# Fitting a minibinder to a LexA DNA-binding domain

The surface to be covered is a mostly helical patch that includes a short stretch of loop. It belongs to a LexA repressor DNA-binding domain-containing protein from Peptoclostridium.

Target sequence: MYGRSCEEYCSETLRSDMIVFIRECQSMGYCPSRKEIGAKVGRAPSVVNKHLHRMANDGVLELKGVRRIEFL

Starting minibinder, 81 residues: SISFEEYLAEQYELMEDYPPAEQRVFRAFLEELAALVRRGASRGEFDRLFARWRRRAEGLSPEGQEFMDAMIDLFIDLFLN

Co-folded model of the target and the binder:
């Protein structure tokens, strides 16, 4: 398993896992923190934060204030 | 998109789970980054800063190195691309 192609594949899987978890939490009326998302997907909160911002830039979601995430 | 001040607030919150010695390294990086932002530094100045701090981060735990890389990557994504 090498470099760039592994990272690209893992990034797509990571997005999907994060989205599924965030939507599950939101269906229960709960907005998970970056730390909680990280614990679920097995990644550091800083990595989670980076990917949340990338998803926002790509138009998948909006980040609103402290923890609010709105899917588009 | 977020402001640079909001970017800083996020990094300060996220670093709290790291050892104090590593937090000092992260704070020093962010202070230098903020100085470059305030004076309107060139992309080349930012790139040199990033290279220096990625090298300094080699002395941190693997988790600390990952955090340094994440801070740099995010700043580039938000403000330089």
């Amino acid at each position: 398993m090498y470099g760039r192609s592994c990272e690209e594949y893992c990034s797509e899987t990571l997005r999907s896992d994060m989205i599924v978890f965030i939507r599950e939490c939101q269906s229960m009326g709960y907005c998970p923190s970056r730390k909680e998302i990280g614990a679920k997907v097995g990644r550091a909160p800083s990595v989670v934060n980076k990917h949340l911002h990338r998803m926002a830039n790509d138009g998948v979601l909006e980040l609103k204030g402290v923890r609010r995430i709105e899917f588009l | 998109s977020i402001s640079f001040e909001e970017y800083l607030a996020e990094q300060y919150e996220l670093m709290e789970d790291y050892p104090p010695a590593e937090q000092r390294v992260f704070r020093a990086f962010l202070e230098e980054l903020a100085a470059l932002v305030r004076r309107g530094a060139s992309r080349g100045e930012f790139d040199r800063l990033f290279a220096r701090w990625r090298r300094r981060a080699e002395g941190l735990s693997p988790e600390g190195q990952e955090f340094m890389d994440a801070m740099i990557d995010l700043f580039i994504d938000l403000f330089l691309n």

All structures and effects described here come from computation, not from laboratory measurement. Each design is made from, and compared with, the best so far, called the baseline. Changes are always in the binder.

## 1. Position 10

What does aspartate in place of Glu10 do in helix 1?

Result: The design scores below the starting sequence, which remains the baseline. Aspartate keeps the charge on a shorter side chain, but neither binder docks convincingly, so contacts cannot explain the drop.

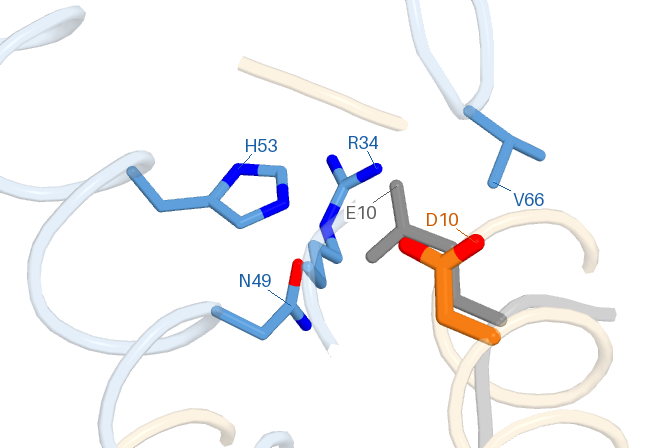
Aspartate (orange) in place of Glu10 (gray), with target Arg34, Asn49 and His53 (blue). Dashes in these pictures mark polar contacts in a single prediction; the text follows the consensus of the predictions, so the two can differ.

## 2. Position 77

What follows from leucine in place of Asp77 in helix 4?

Result: Predicted binding is far stronger, and this becomes the baseline. The binder now takes a definite position, with Leu77 against target His53 and Arg54. Leucine probably suits the histidine ring and arginine's hydrocarbon stem better than a short acid does.

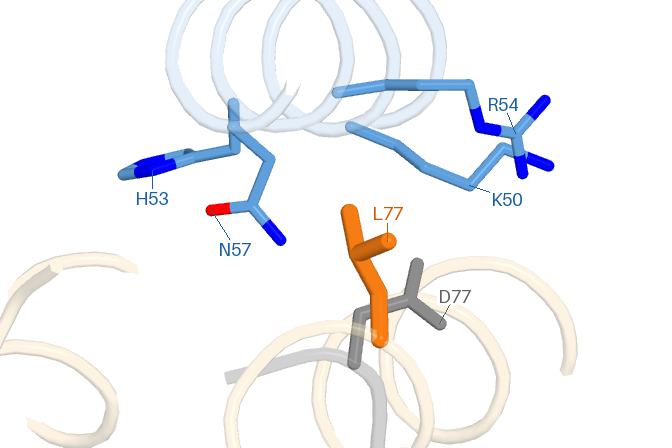
Leucine in place of Asp77, with target Lys50, His53, Arg54 and Asn57.

## 3. Positions 2, 17 and 66

How does the binder fare with leucine in place of both Ile2 and Glu66, and glutamate in place of Asp17?

Result: Computed binding goes down sharply, and no reliable docking remains. In the baseline, Ile2 touches target His53, while Asp17 and Glu66 form salt bridges with target Lys35 and Arg43, respectively. Removing Glu66's charge is the least conservative change, though its effect is not isolated.

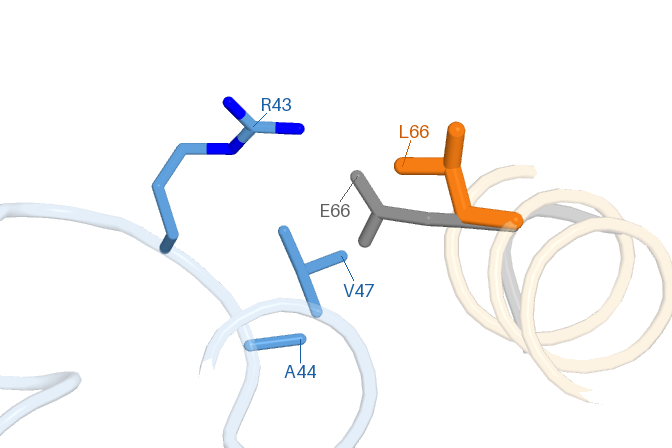
Leucine in place of Glu66, overlaid on the baseline pose, with target Arg43, Ala44 and Val47.

## 4. Position 70

What happens with leucine in place of Ala70 in helix 4?

Result: The change is predicted to destabilize the complex. Leucine keeps alanine's contact with target Ser46 and adds Val47 and Lys50. However, binder Glu66 loses target Arg43 and Val47, and Leu77 loses target His53, suggesting that the bulk displaces its neighbours.

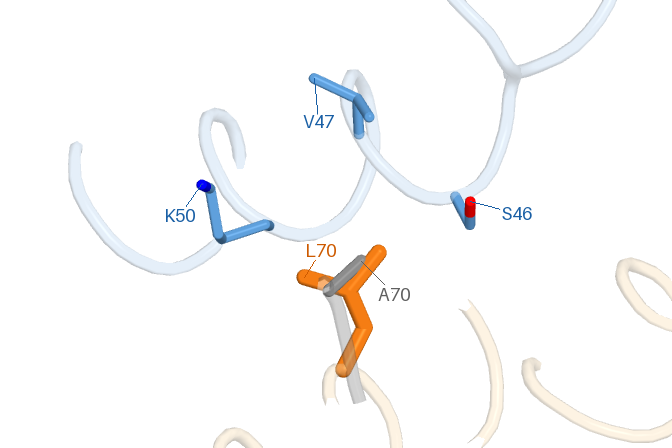
Leucine in place of Ala70, with target Ser46, Val47 and Lys50.

## 5. Positions 66, 67 and 78

What if helix 4 carries histidine in place of Glu66, glutamate in place of Phe67 and valine in place of Leu78?

Result: The design scores far below the baseline, and its placement becomes uncertain. Previously, Glu66 pairs with target Arg43, Phe67 rests on target Ser46 and Leu78 grazes target His53. Lost charge pairing and lost packing may both contribute.

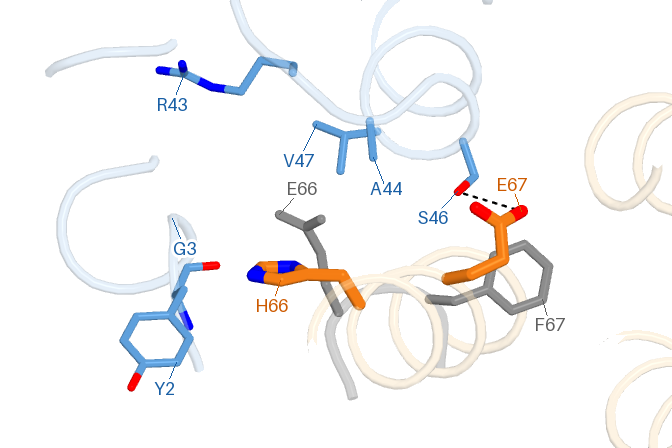
Histidine in place of Glu66 and glutamate in place of Phe67, with target Arg43, Ser46 and Val47.

## 6. Position 14

How does phenylalanine in place of Leu14 affect the interface?

Result: Predicted binding is essentially unchanged, so the baseline stays. From helix 1, the ring covers the same target residues as leucine: Pro45, Ser46 and Asn49. Either hydrophobic side chain seems to fit, although binder Glu10 loses its hydrogen bond to target His53.

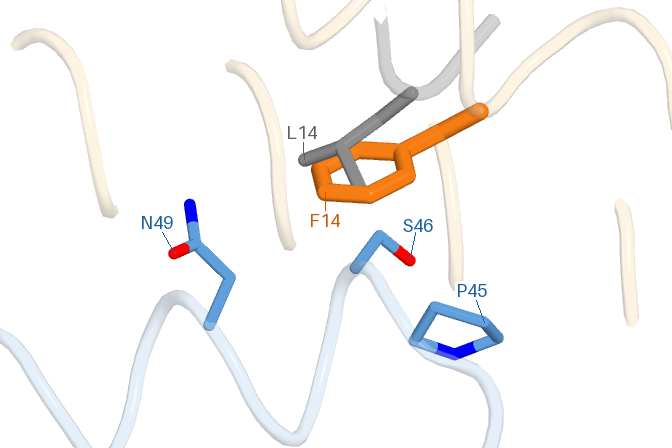
Phenylalanine in place of Leu14, with target Pro45, Ser46 and Asn49.

## 7. Positions 53, 65 and 77

What comes of tyrosine in place of Trp53, arginine in place of Gln65 and aspartate in place of Leu77?

Result: Predicted binding is much weaker, with no dependable docking. Binder Trp53 and Gln65 have no lasting target contacts, whereas Leu77 lies against target His53 and Arg54. Reversing design 2 is the likeliest cause, though the other changes could matter too.

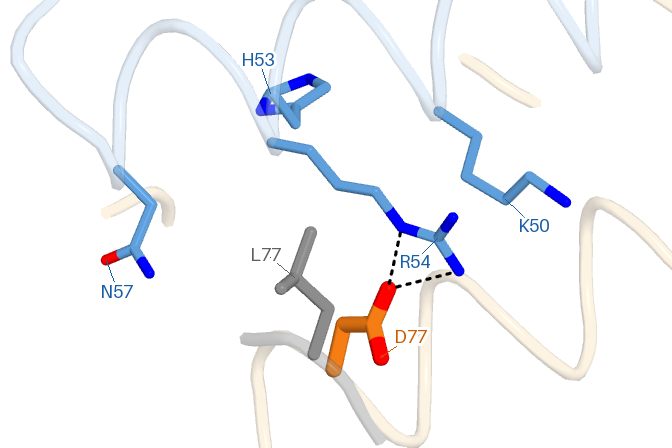
Aspartate in place of Leu77, with target Lys50, His53, Arg54 and Asn57.

## 8. Positions 2, 73 and 74

What about histidine in place of Ile2, glycine in place of Asp73 and glutamate in place of Leu74?

Result: Computed binding goes down, and the binder sits differently. Position 2 leaves target His53 and only brushes Gly65, while position 73 loses its salt bridge to target Lys50. Glu74 touches target His53 as leucine does, adding a hydrogen bond to it and a salt bridge to Arg34. These gains apparently fail to repay the losses.

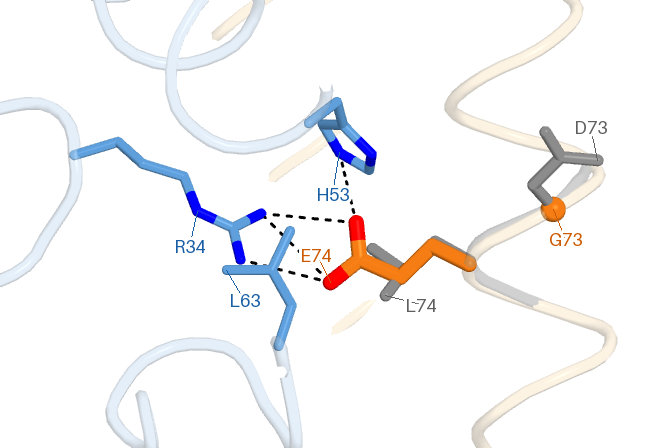
Glutamate in place of Leu74 and glycine in place of Asp73, with the baseline overlaid on the new pose beside target Arg34, His53 and Leu63.

## 9. Positions 13, 14 and 67

What is the effect of isoleucine in place of Glu13, glutamine in place of Leu14 and tryptophan in place of Phe67?

Result: The changes are predicted to destabilize the complex greatly, leaving no clear binding arrangement. They remove the acid paired with target Arg67, make the side chain over target Pro45 polar, and enlarge the ring against target Ser46. Any of these could be responsible.

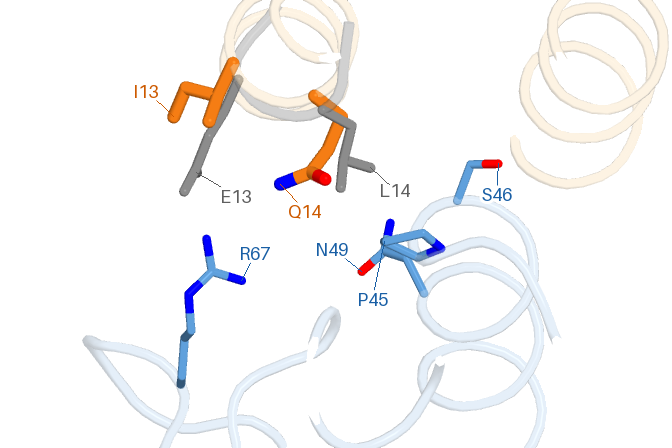
Glutamine in place of Leu14 and isoleucine in place of Glu13, overlaid on the baseline pose, with target Pro45, Ser46, Asn49 and Arg67.

## 10. Position 73

What does glutamate in place of Asp73 do in helix 4?

Result: The design scores about level with the baseline and is not kept. Both acids form a salt bridge with target Lys50, so the exact length seems unimportant.

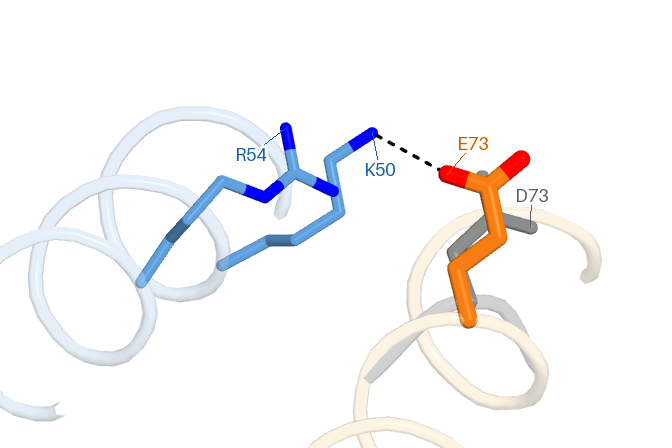
Glutamate in place of Asp73, with target Lys50 and Arg54.

## 11. Position 44

How does glutamate in place of Gly44 fare in helix 3?

Result: Computed binding holds about steady, and glycine stays. Glutamate generally suits helices better, but neither residue makes lasting contact with the target.

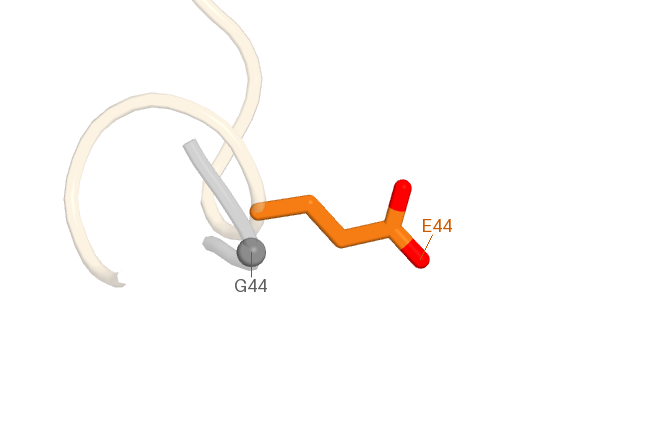
Glutamate in place of Gly44, with no target residue near enough to show.

## 12. Positions 2, 10 and 14

What happens with tyrosine in place of Ile2, aspartate in place of Glu10 and phenylalanine in place of Leu14?

Result: The design scores far above the baseline and replaces it. Tyr2, in a loop, keeps the contact with target His53 and hydrogen-bonds to Asn49. Position 10 trades hydrogen bonds to those residues for a salt bridge with target Arg34, which Phe14 now also touches. Binder Asp17 loses its bridge to target Lys35.

Alone, Asp10 scores below the starting sequence and Phe14 makes little difference, while Tyr2 is never tried separately. The changes may cooperate, but none can take sole credit.

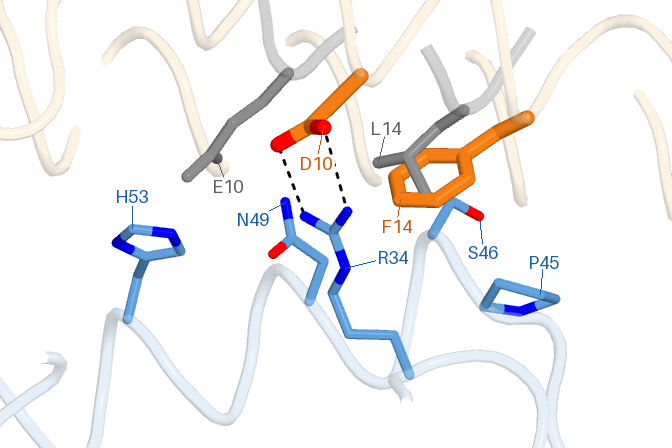
Phenylalanine in place of Leu14 and aspartate in place of Glu10, with target Arg34, Pro45, Ser46, Asn49 and His53.

## 13. Position 70

What follows from threonine in place of Ala70?

Result: Computed binding goes up, making this the baseline. Threonine keeps the contact with target Ser46 and reaches Lys50, which now packs against binder Leu74 instead of Asp73 while retaining its salt bridge. Threonine plausibly fills the space without the crowding inferred for leucine.

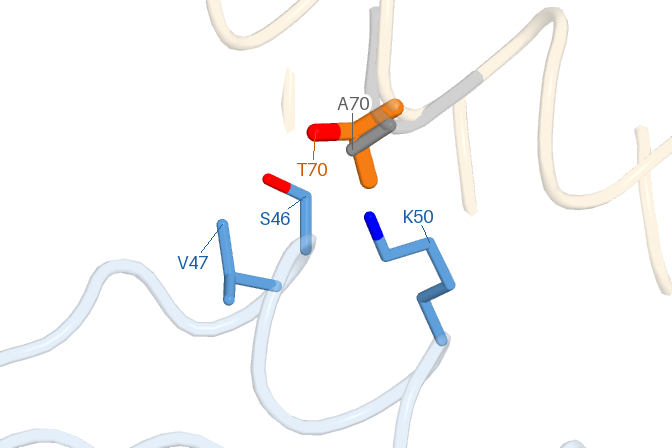
Threonine in place of Ala70, with target Ser46, Val47 and Lys50.

## 14. Position 10

How does the complex respond to lysine in place of Asp10?

Result: Predicted binding is far weaker, and the binder cannot be placed reliably. Asp10 pairs with target Arg34, so a positive charge here probably turns attraction into repulsion.

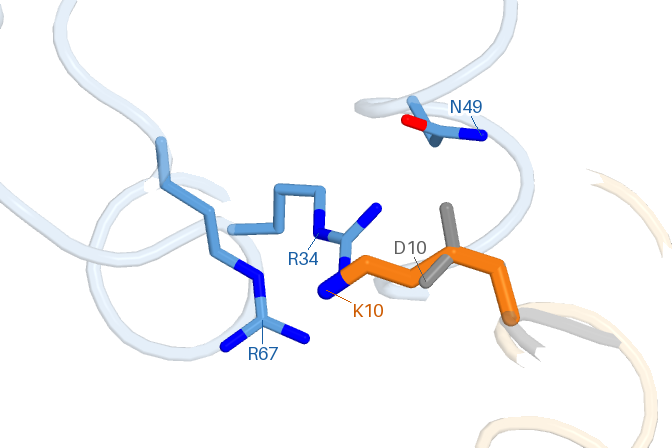
Lysine in place of Asp10, overlaid on the baseline pose, with target Arg34, Asn49 and Arg67.

## 15. Positions 14, 18 and 66

What comes of leucine in place of Phe14, histidine in place of Tyr18 and isoleucine in place of Glu66?

Result: The design scores far below the baseline and lacks a settled position. It gives up the ring against target Arg34 and the acid paired with target Arg43. These losses may matter more than that of Tyr18, a loop residue that only skims target Ala44 and Ser46.

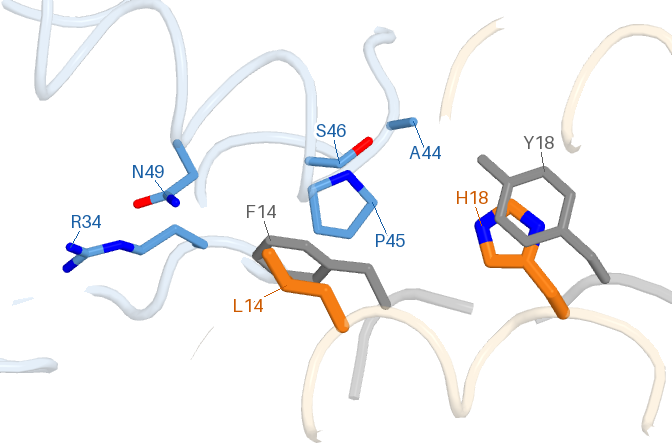
Leucine in place of Phe14 and histidine in place of Tyr18, with target Arg34, Ala44, Pro45 and Ser46.

## 16. Positions 2, 13 and 14

What about phenylalanine in place of Tyr2, aspartate in place of Glu13 and valine in place of Phe14?

Result: Computed binding goes down steeply, and docking becomes uncertain. In the baseline, Tyr2 rests on target His53 and Glu13 just reaches target Arg34. Valine may be too short to cover the patch beneath Phe14, but the effects cannot be separated.

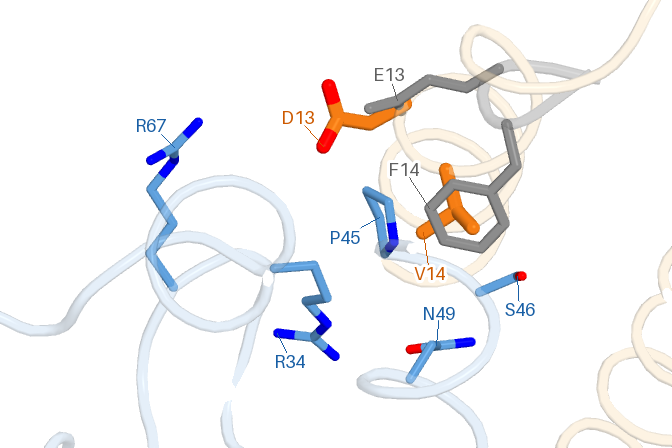
Valine in place of Phe14 and aspartate in place of Glu13, with target Arg34, Pro45, Ser46, Asn49 and Arg67.

## What this target wants

Design 13 is the best overall, scoring far above the start with a confidently modelled interface. It carries forward Tyr2, Asp10, Phe14, Thr70 and Leu77.

Final sequence: SYSFEEYLADQYEFMEDYPPAEQRVFRAFLEELAALVRRGASRGEFDRLFARWRRRAEGLSPEGQEFMDTMIDLFILLFLN

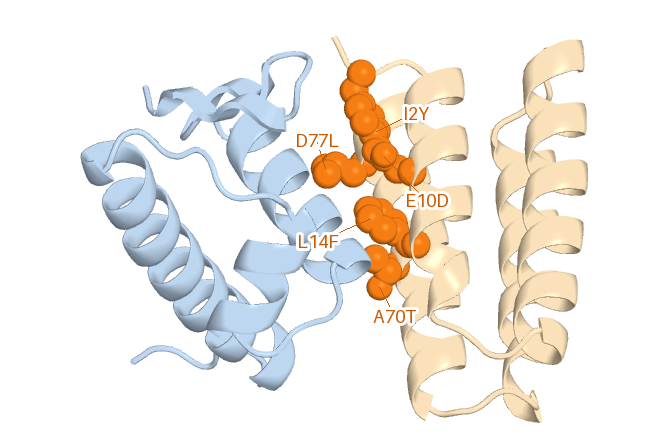
The final complex, with the target pale blue, the binder pale orange and the side chains that differ from the start as orange spheres.

The predictions favor acids facing the target's positive charges: binder Asp10 with Arg34, Glu66 with Arg43, and either acid at position 73 with Lys50.

They also favor hydrophobic and aromatic packing. Binder Tyr2, Leu74, Leu77 and Leu78 gather around target His53, with Leu77, the best supported by a single change, also reaching Arg54 and Asn57. Binder Phe14 covers target Arg34, Pro45, Ser46 and Asn49, while binder Phe67 and the modestly sized Thr70 also meet Ser46.

Single changes argue against lysine at position 10, leucine at 70 and aspartate at 77. More tentatively, combined changes argue against removing the acids at 66 and 73, putting charges at 67 and 74, or making position 14 small or polar.